# Editing a minibinder against a DUF1508 domain-containing protein

The target is a bacterial DUF1508 domain-containing protein.

Target sequence: MGKFVIRETKTGVKFDLKATNGEVILTSEVYSGEAACKKGIESVKKNAPAAAVENQTVEGYTVQKHPKFEIYADKAGEFRFRLKATNGEIIGVSEGYKALKSAENGIASVQKNAPDAEVVKE

Starting binder sequence: DRLIMYVKMLMPMRRILRNLREAGAPRRIRRRYIERYSRVLAVMRRAAAADTDPEDRELRREIYDQIERLEHLIELMLEEDAQ

Predicted starting complex, target first:
Amino acid sequence: MGKFVIRETKTGVKFDLKATNGEVILTSEVYSGEAACKKGIESVKKNAPAAAVENQTVEGYTVQKHPKFEIYADKAGEFRFRLKATNGEIIGVSEGYKALKSAENGIASVQKNAPDAEVVKE
Amino acid sequence: DRLIMYVKMLMPMRRILRNLREAGAPRRIRRRYIERYSRVLAVMRRAAAADTDPEDRELRREIYDQIERLEHLIELMLEEDAQ
């Protein structure tokens, strides 16, 4: 089962969602404190299962309503995704993947792992 | 470190824009903050791009991520203002 890992950084508090194999599949913004971070975790749990997938790397792609995952190409040419909540704000982003299929699998992994993932502190 | 200060500045900037959006603040007020913050974001991007210190690699990644998130919020607000 995947888990949300809350960690402190030099700049604030953030979470990583880890898959069962330990891979970080989504990471948050920097929050001012743990309470805000936990609210972000709840937002991912709420939004991820129902989110549409908008593959922006395909010419002429169909714009999806929020909540949604957006797949895009970063400046290094790798595929990344971000999760947008119902209000349109980004609540998590992925690392870069070399293949589109890997990014798609990452999205599926977020949808599978987020609803029941344990919240732990690092 | 100046990049740490920039990341810490991004949190209140994001909160202010979120509050203006949520409150339905007048378009002129929203645009004034957006313009000011867009200029600050440009300064932060230039500072991050100029930093070649290997010890700052993770911090540079974080600041780019936080800047991108705020730019997306600005885009949302501009789209709302255009409607």

Every structure here is a model, and every effect on binding is predicted from those models rather than measured.

## L59Y and L73V

The first variant changes two leucines in the binder's third helix: Leu59, which only grazes target Thr11, and Leu73, which rests against target Glu89. Together, the edits are predicted to be harmful. Tyr59 hydrogen-bonds to target Lys10, but Val73 falls short of Glu89, and contacts with target Thr27, Glu29 and Val30 thin out. Either edit could be responsible, and the starting design remains the parent sequence.

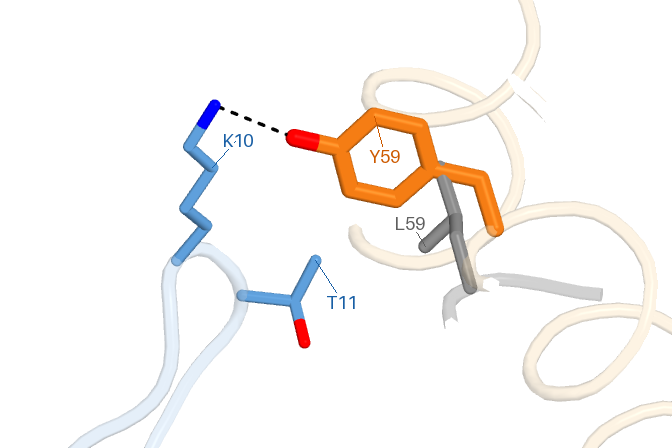
L59Y near target Lys10 and Thr11, with the old side chain in gray, the new one in orange and target residues in blue. The close-ups each come from a single predicted structure, whose polar contacts are dashed; the text goes by what most predictions agree on, which may be fewer bonds.

## L76H

Binder Leu76, further along the third helix, lies against the target loop at Gly88 and Glu89. Histidine here is predicted to be very harmful. The complex can no longer be modelled with confidence, so there are no new contacts to interpret. A polar ring may be a poor substitute for leucine against this loop.

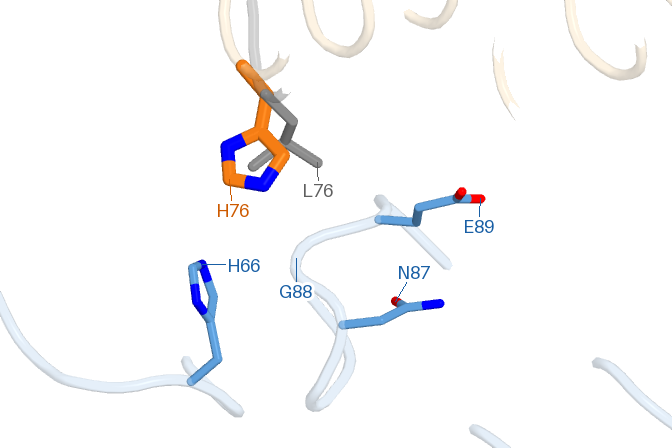
L76H with target His66, Asn87, Gly88 and Glu89.

## K8Y

In the binder's first helix, Lys8 leans on target Thr11. Replacing it with tyrosine is predicted to be harmful. Tyr8 keeps that contact and hydrogen-bonds to the backbone of target Lys10, but binder Met11 trades target Tyr31 for Thr11, and binder Glu62 and Gln66 lose packing. Accommodating the ring seems to cost more than its new bond returns.

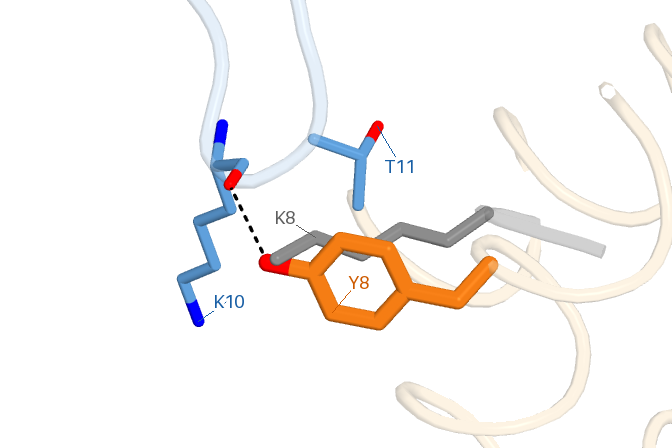
K8Y beside target Lys10 and Thr11.

## H72N

His72, in the binder's third helix, sits against target Ile90. The change to asparagine is predicted to be helpful, and this variant becomes the parent sequence. Asn72 still touches Ile90 and adds hydrogen bonds to target Lys84 and the Gly88 backbone, while binder Arg69 shifts toward Ile90. A compact amide that both donates and accepts hydrogen bonds probably suits this loop better than the ring does.

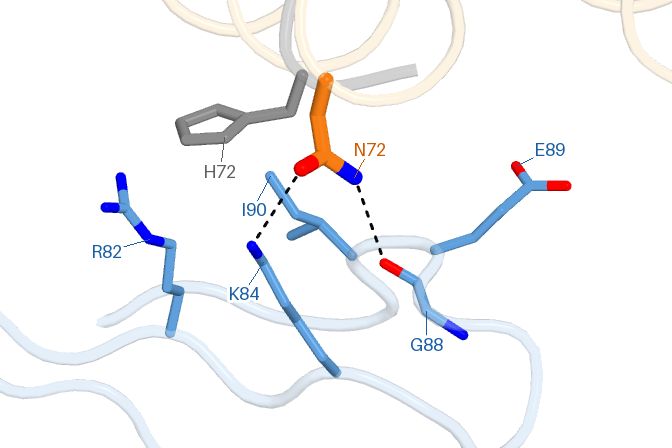
H72N among target Arg82, Lys84, Gly88, Glu89 and Ile90.

## R21K

Binder Arg21 reaches from the first helix to hydrogen-bond with the backbone of target Asn87. Lysine, which carries the same charge, is predicted to be harmful. Lys21 finds no lasting partner, and binder Leu73 slips off target Glu89. Arginine's reach and branched hydrogen-bonding tip appear to matter beyond its charge.

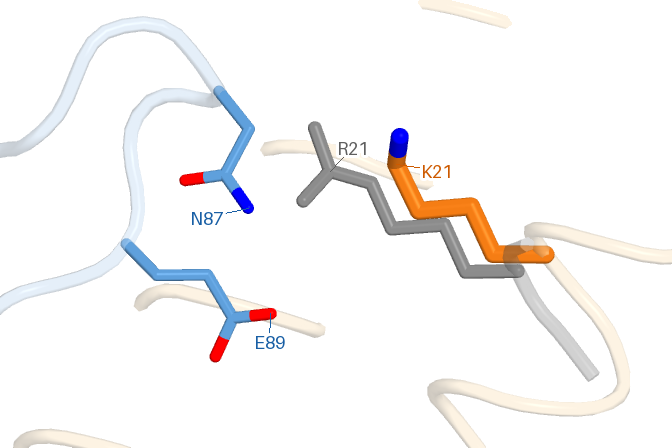
R21K near target Asn87 and Glu89.

## R69H

From the third helix, binder Arg69 hydrogen-bonds to the target backbone at Thr27 and Ile90 and lies against Glu29 and Ile90. The prediction for histidine is strongly harmful. His69 bonds to the backbone of target Thr27 and Ser28, but the binder shifts, and its first helix loses contacts with target Thr11, Tyr31 and Glu89. The shorter side chain probably cannot bridge the same distance.

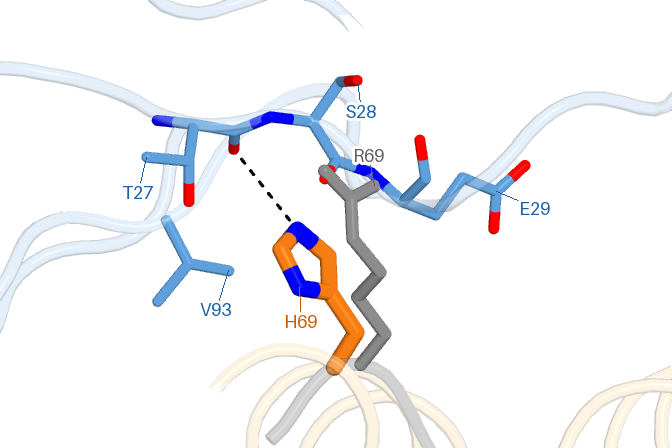
R69H with target Thr27, Ser28, Glu29 and Val93, the old binder overlaid on the new pose.

## L3F

Leu3, near the start of the binder's first helix, has no persistent contact with the target. Phenylalanine is predicted to be harmless but brings no gain, so the parent sequence stands. Phe3 also stays clear of the target, which likely explains the indifference.

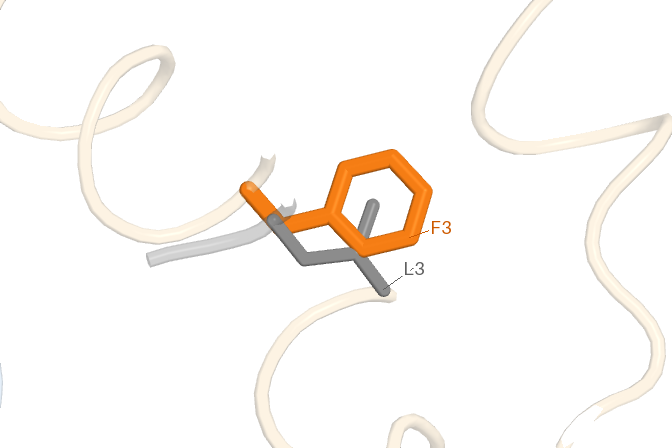
L3F, with no target residue close enough to draw.

## E62I

Binder Glu62, in the third helix, hydrogen-bonds to target Thr11 and presses against both Thr11 and Val30. Swapping in isoleucine is predicted to be neutral, and the edit is not kept. Ile62 only brushes those residues, but binder Met11 picks up target Ser32, and binder Gln66 bonds to the Val30 backbone. These gains may offset the loss.

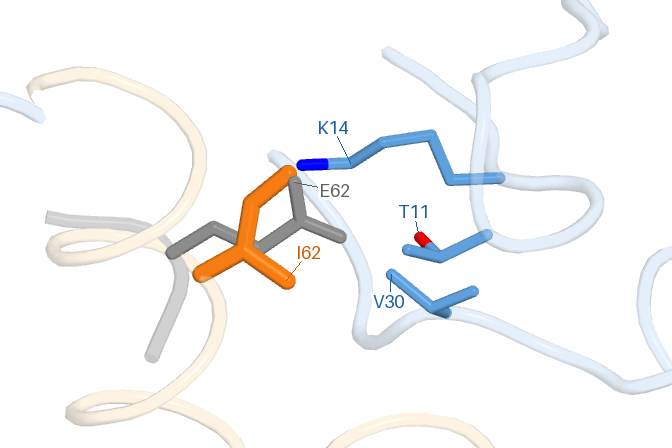
E62I beside target Thr11, Lys14 and Val30.

## R18V and R21K

Two arginines in the binder's first helix change together: Arg18, which forms a salt bridge with target Glu89, and Arg21, which bonds to the target Asn87 backbone. The pair is predicted to be very harmful. Neither replacement holds on to the target, and binder Arg61 ends up near the like-charged target Arg80. Since R21K alone costs less, losing the Arg18 salt bridge probably adds to the damage.

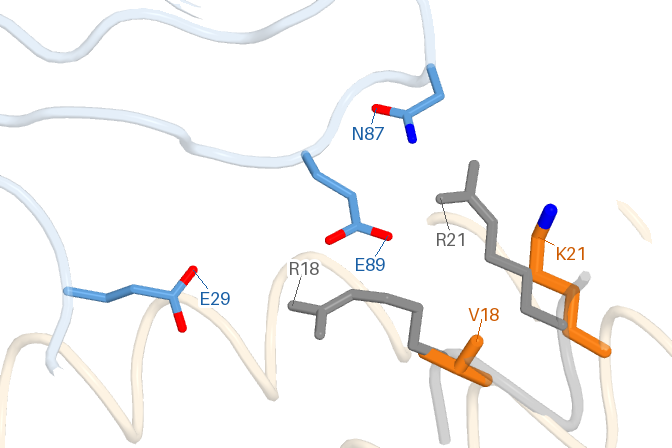
R18V and R21K with target Glu29, Asn87 and Glu89.

## I63V and L73V

This variant trims two side chains in the binder's third helix. Ile63 makes no regular target contact, while Leu73 touches target Glu89. The combination is predicted to be helpful, and both edits enter the parent sequence. Val63 remains off the interface, Val73 still meets Glu89, and binder Leu76 loses its own Glu89 contact. These contacts do not explain the gain, and this variant alone cannot assign the credit.

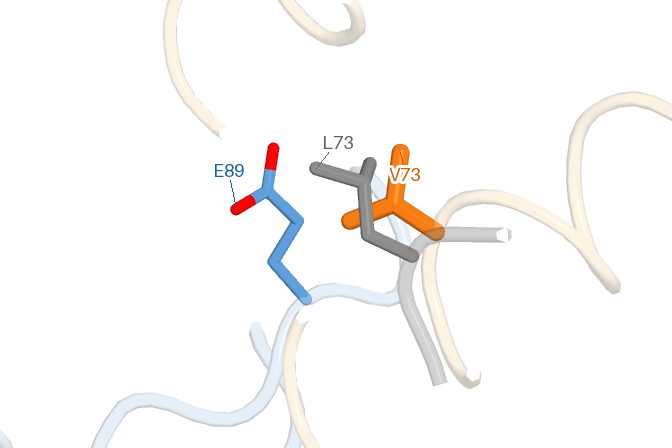
L73V beside target Glu89.

## D81N

Binder Asp81 sits near the end of the third helix without engaging the target. Removing its charge is predicted to be harmless, with no benefit to carry forward. Asn81 is equally uninvolved, so the charge here seems to matter little.

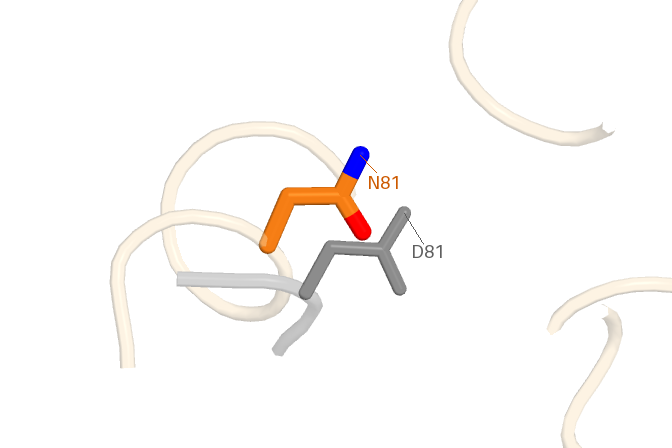
D81N, with no target residue near enough to show.

## V73L

Binder Val73, which touches target Glu89, returns to leucine. The predicted effect is neutral, and the parent sequence keeps valine. Leu73 makes the same contact. With the two interchangeable here, the earlier gain probably comes from I63V, perhaps through packing within the binder.

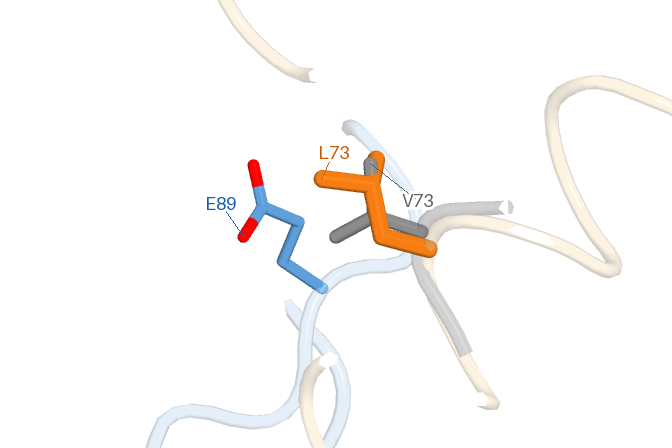
V73L next to target Glu89.

## L76K

In the current parent sequence, binder Leu76 rests on target Gly88. Lysine is predicted to be severely harmful. Lys76 leaves Gly88 and only skims target His66. Together with the histidine result, this suggests that the exposed backbone around the glycine is best covered by a nonpolar side chain.

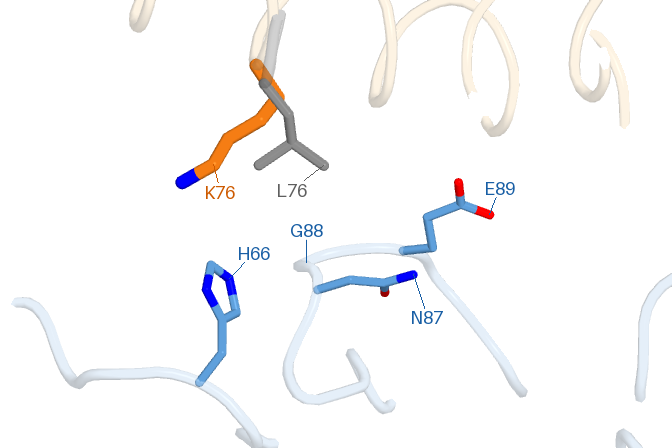
L76K with target His66, Asn87, Gly88 and Glu89.

## Q66N and E80D

Each edit shortens a side chain in the binder's third helix by one carbon. Gln66 lies against target Val30, and Glu80 has no stable target partner. The pair is predicted to be harmless, though no improvement, and is not retained. Asn66 hardly reaches Val30, Asp80 stays uninvolved, and binder Arg69 loses a salt bridge to target Glu29. Added packing by binder Met11 and Leu76 may compensate.

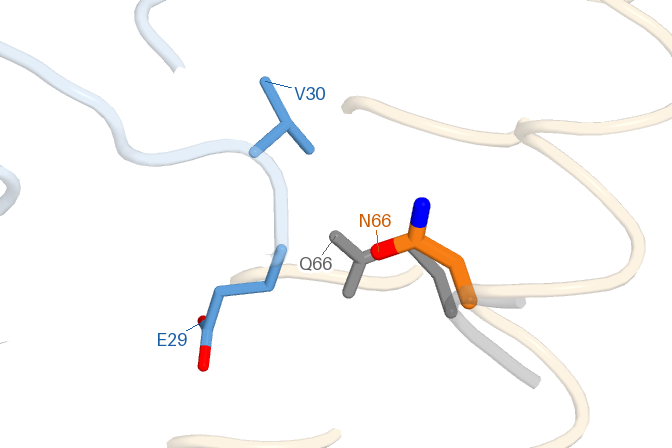
Q66N near target Glu29 and Val30.

## E62Q and N72D

Binder Glu62 bonds to target Thr11 and touches Val30, while binder Asn72 bonds to target Lys84 and the Gly88 backbone and rests on Ile90. Making the first an amide and the second an acid is predicted to be very harmful. No reliable bound arrangement emerges. Because position 62 tolerates isoleucine, suspicion falls on Asp72, which cannot donate a hydrogen bond to a backbone carbonyl, though neither edit is tested alone.

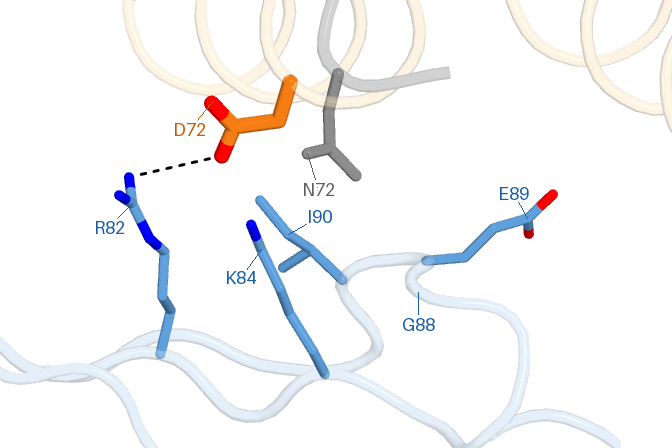
N72D among target Arg82, Lys84, Gly88, Glu89 and Ile90.

## R14L

Arg14, in the binder's first helix, forms a salt bridge with target Glu29. Leucine is predicted to be helpful here and joins the parent sequence. Leu14 scarcely meets Glu29, but binder Arg18 takes up that salt bridge, and binder Val7 and Met11 gain contacts with target Val30 and Ser32, respectively. Binder Arg69 and Asn72 give up some hydrogen bonding. Removing one of two neighbouring arginines may let the first helix settle more snugly.

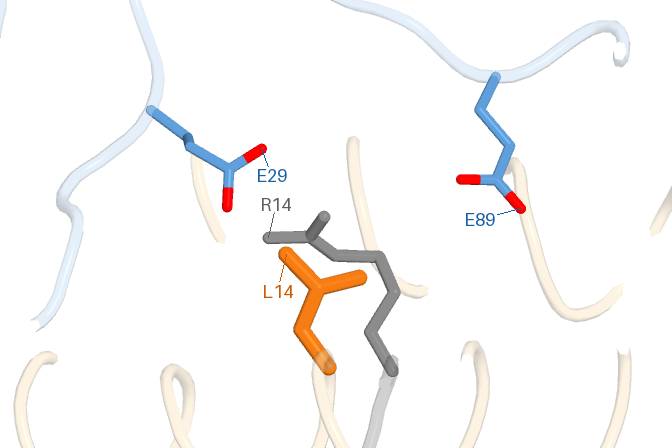
R14L near target Glu29 and Glu89.

## E62M and N72E

Binder Glu62 now forms a salt bridge with target Lys14 alongside its Thr11 and Val30 contacts, and binder Asn72 bonds to the target backbone at Gly88 and Ile90. Changing both is predicted to be strongly harmful. Met62 settles against target Thr9 and Val30, and Glu72 pairs with target Lys84, but the earlier polar contacts disappear. The new salt bridge may be a poor trade for backbone hydrogen bonds, although the loss at position 62 could also contribute.

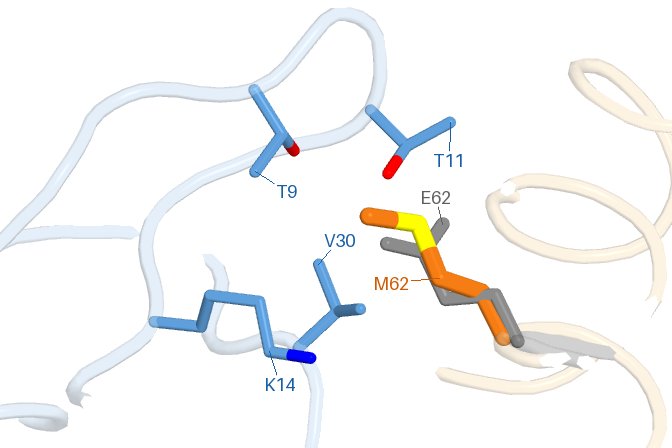
E62M with target Thr9, Thr11, Lys14 and Val30.

## The final design: R14L, I63V, H72N and L73V

The best design carries these four edits and is predicted to be a large improvement on the start, with a confidently modelled interface.

Final binder sequence: DRLIMYVKMLMPMLRILRNLREAGAPRRIRRRYIERYSRVLAVMRRAAAADTDPEDRELRREVYDQIERLENVIELMLEEDAQ

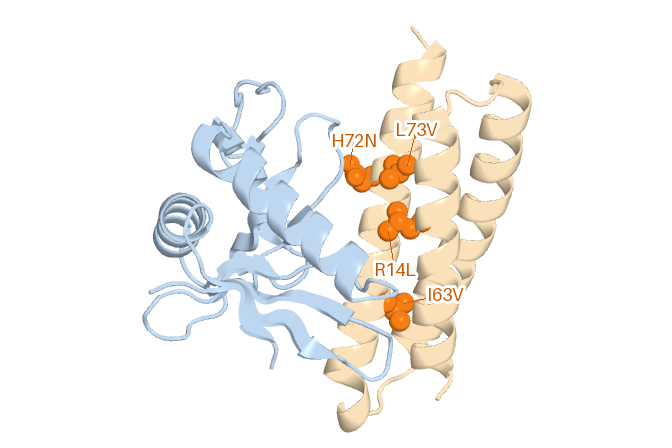
The final complex, with the target in pale blue, the binder in pale orange and side chains that differ from the start as orange spheres.

## What this target wants from a binder

The predictions favor a close fit to the target loop from Asn87 to Ile90. On the binder, that means arginine at 18 for target Glu29 and Glu89, arginine at 21 for the Asn87 backbone, and arginine at 69 to span Glu29 and Ile90. Binder position 72 does best with a small neutral amide that bonds to the loop's backbone, and position 76 with leucine over target Gly88. Either leucine or valine serves at 73.

A second patch, at target Thr11 and Val30 to Ser32, is covered by binder Val7, Lys8, Met11, Glu62 and Gln66, with some tolerance at 62 and 66. The models also prefer leucine to arginine at binder position 14, and probably valine at 63, though neither makes much direct contact.

The predictions argue against shortening binder arginines 18, 21 and 69, putting a polar or charged residue at 76, or placing tyrosine at 8. An acid at 72 also looks risky, though it appears only alongside edits at 62. A new hydrogen bond or salt bridge is not reliably favored when it comes at the expense of existing contacts.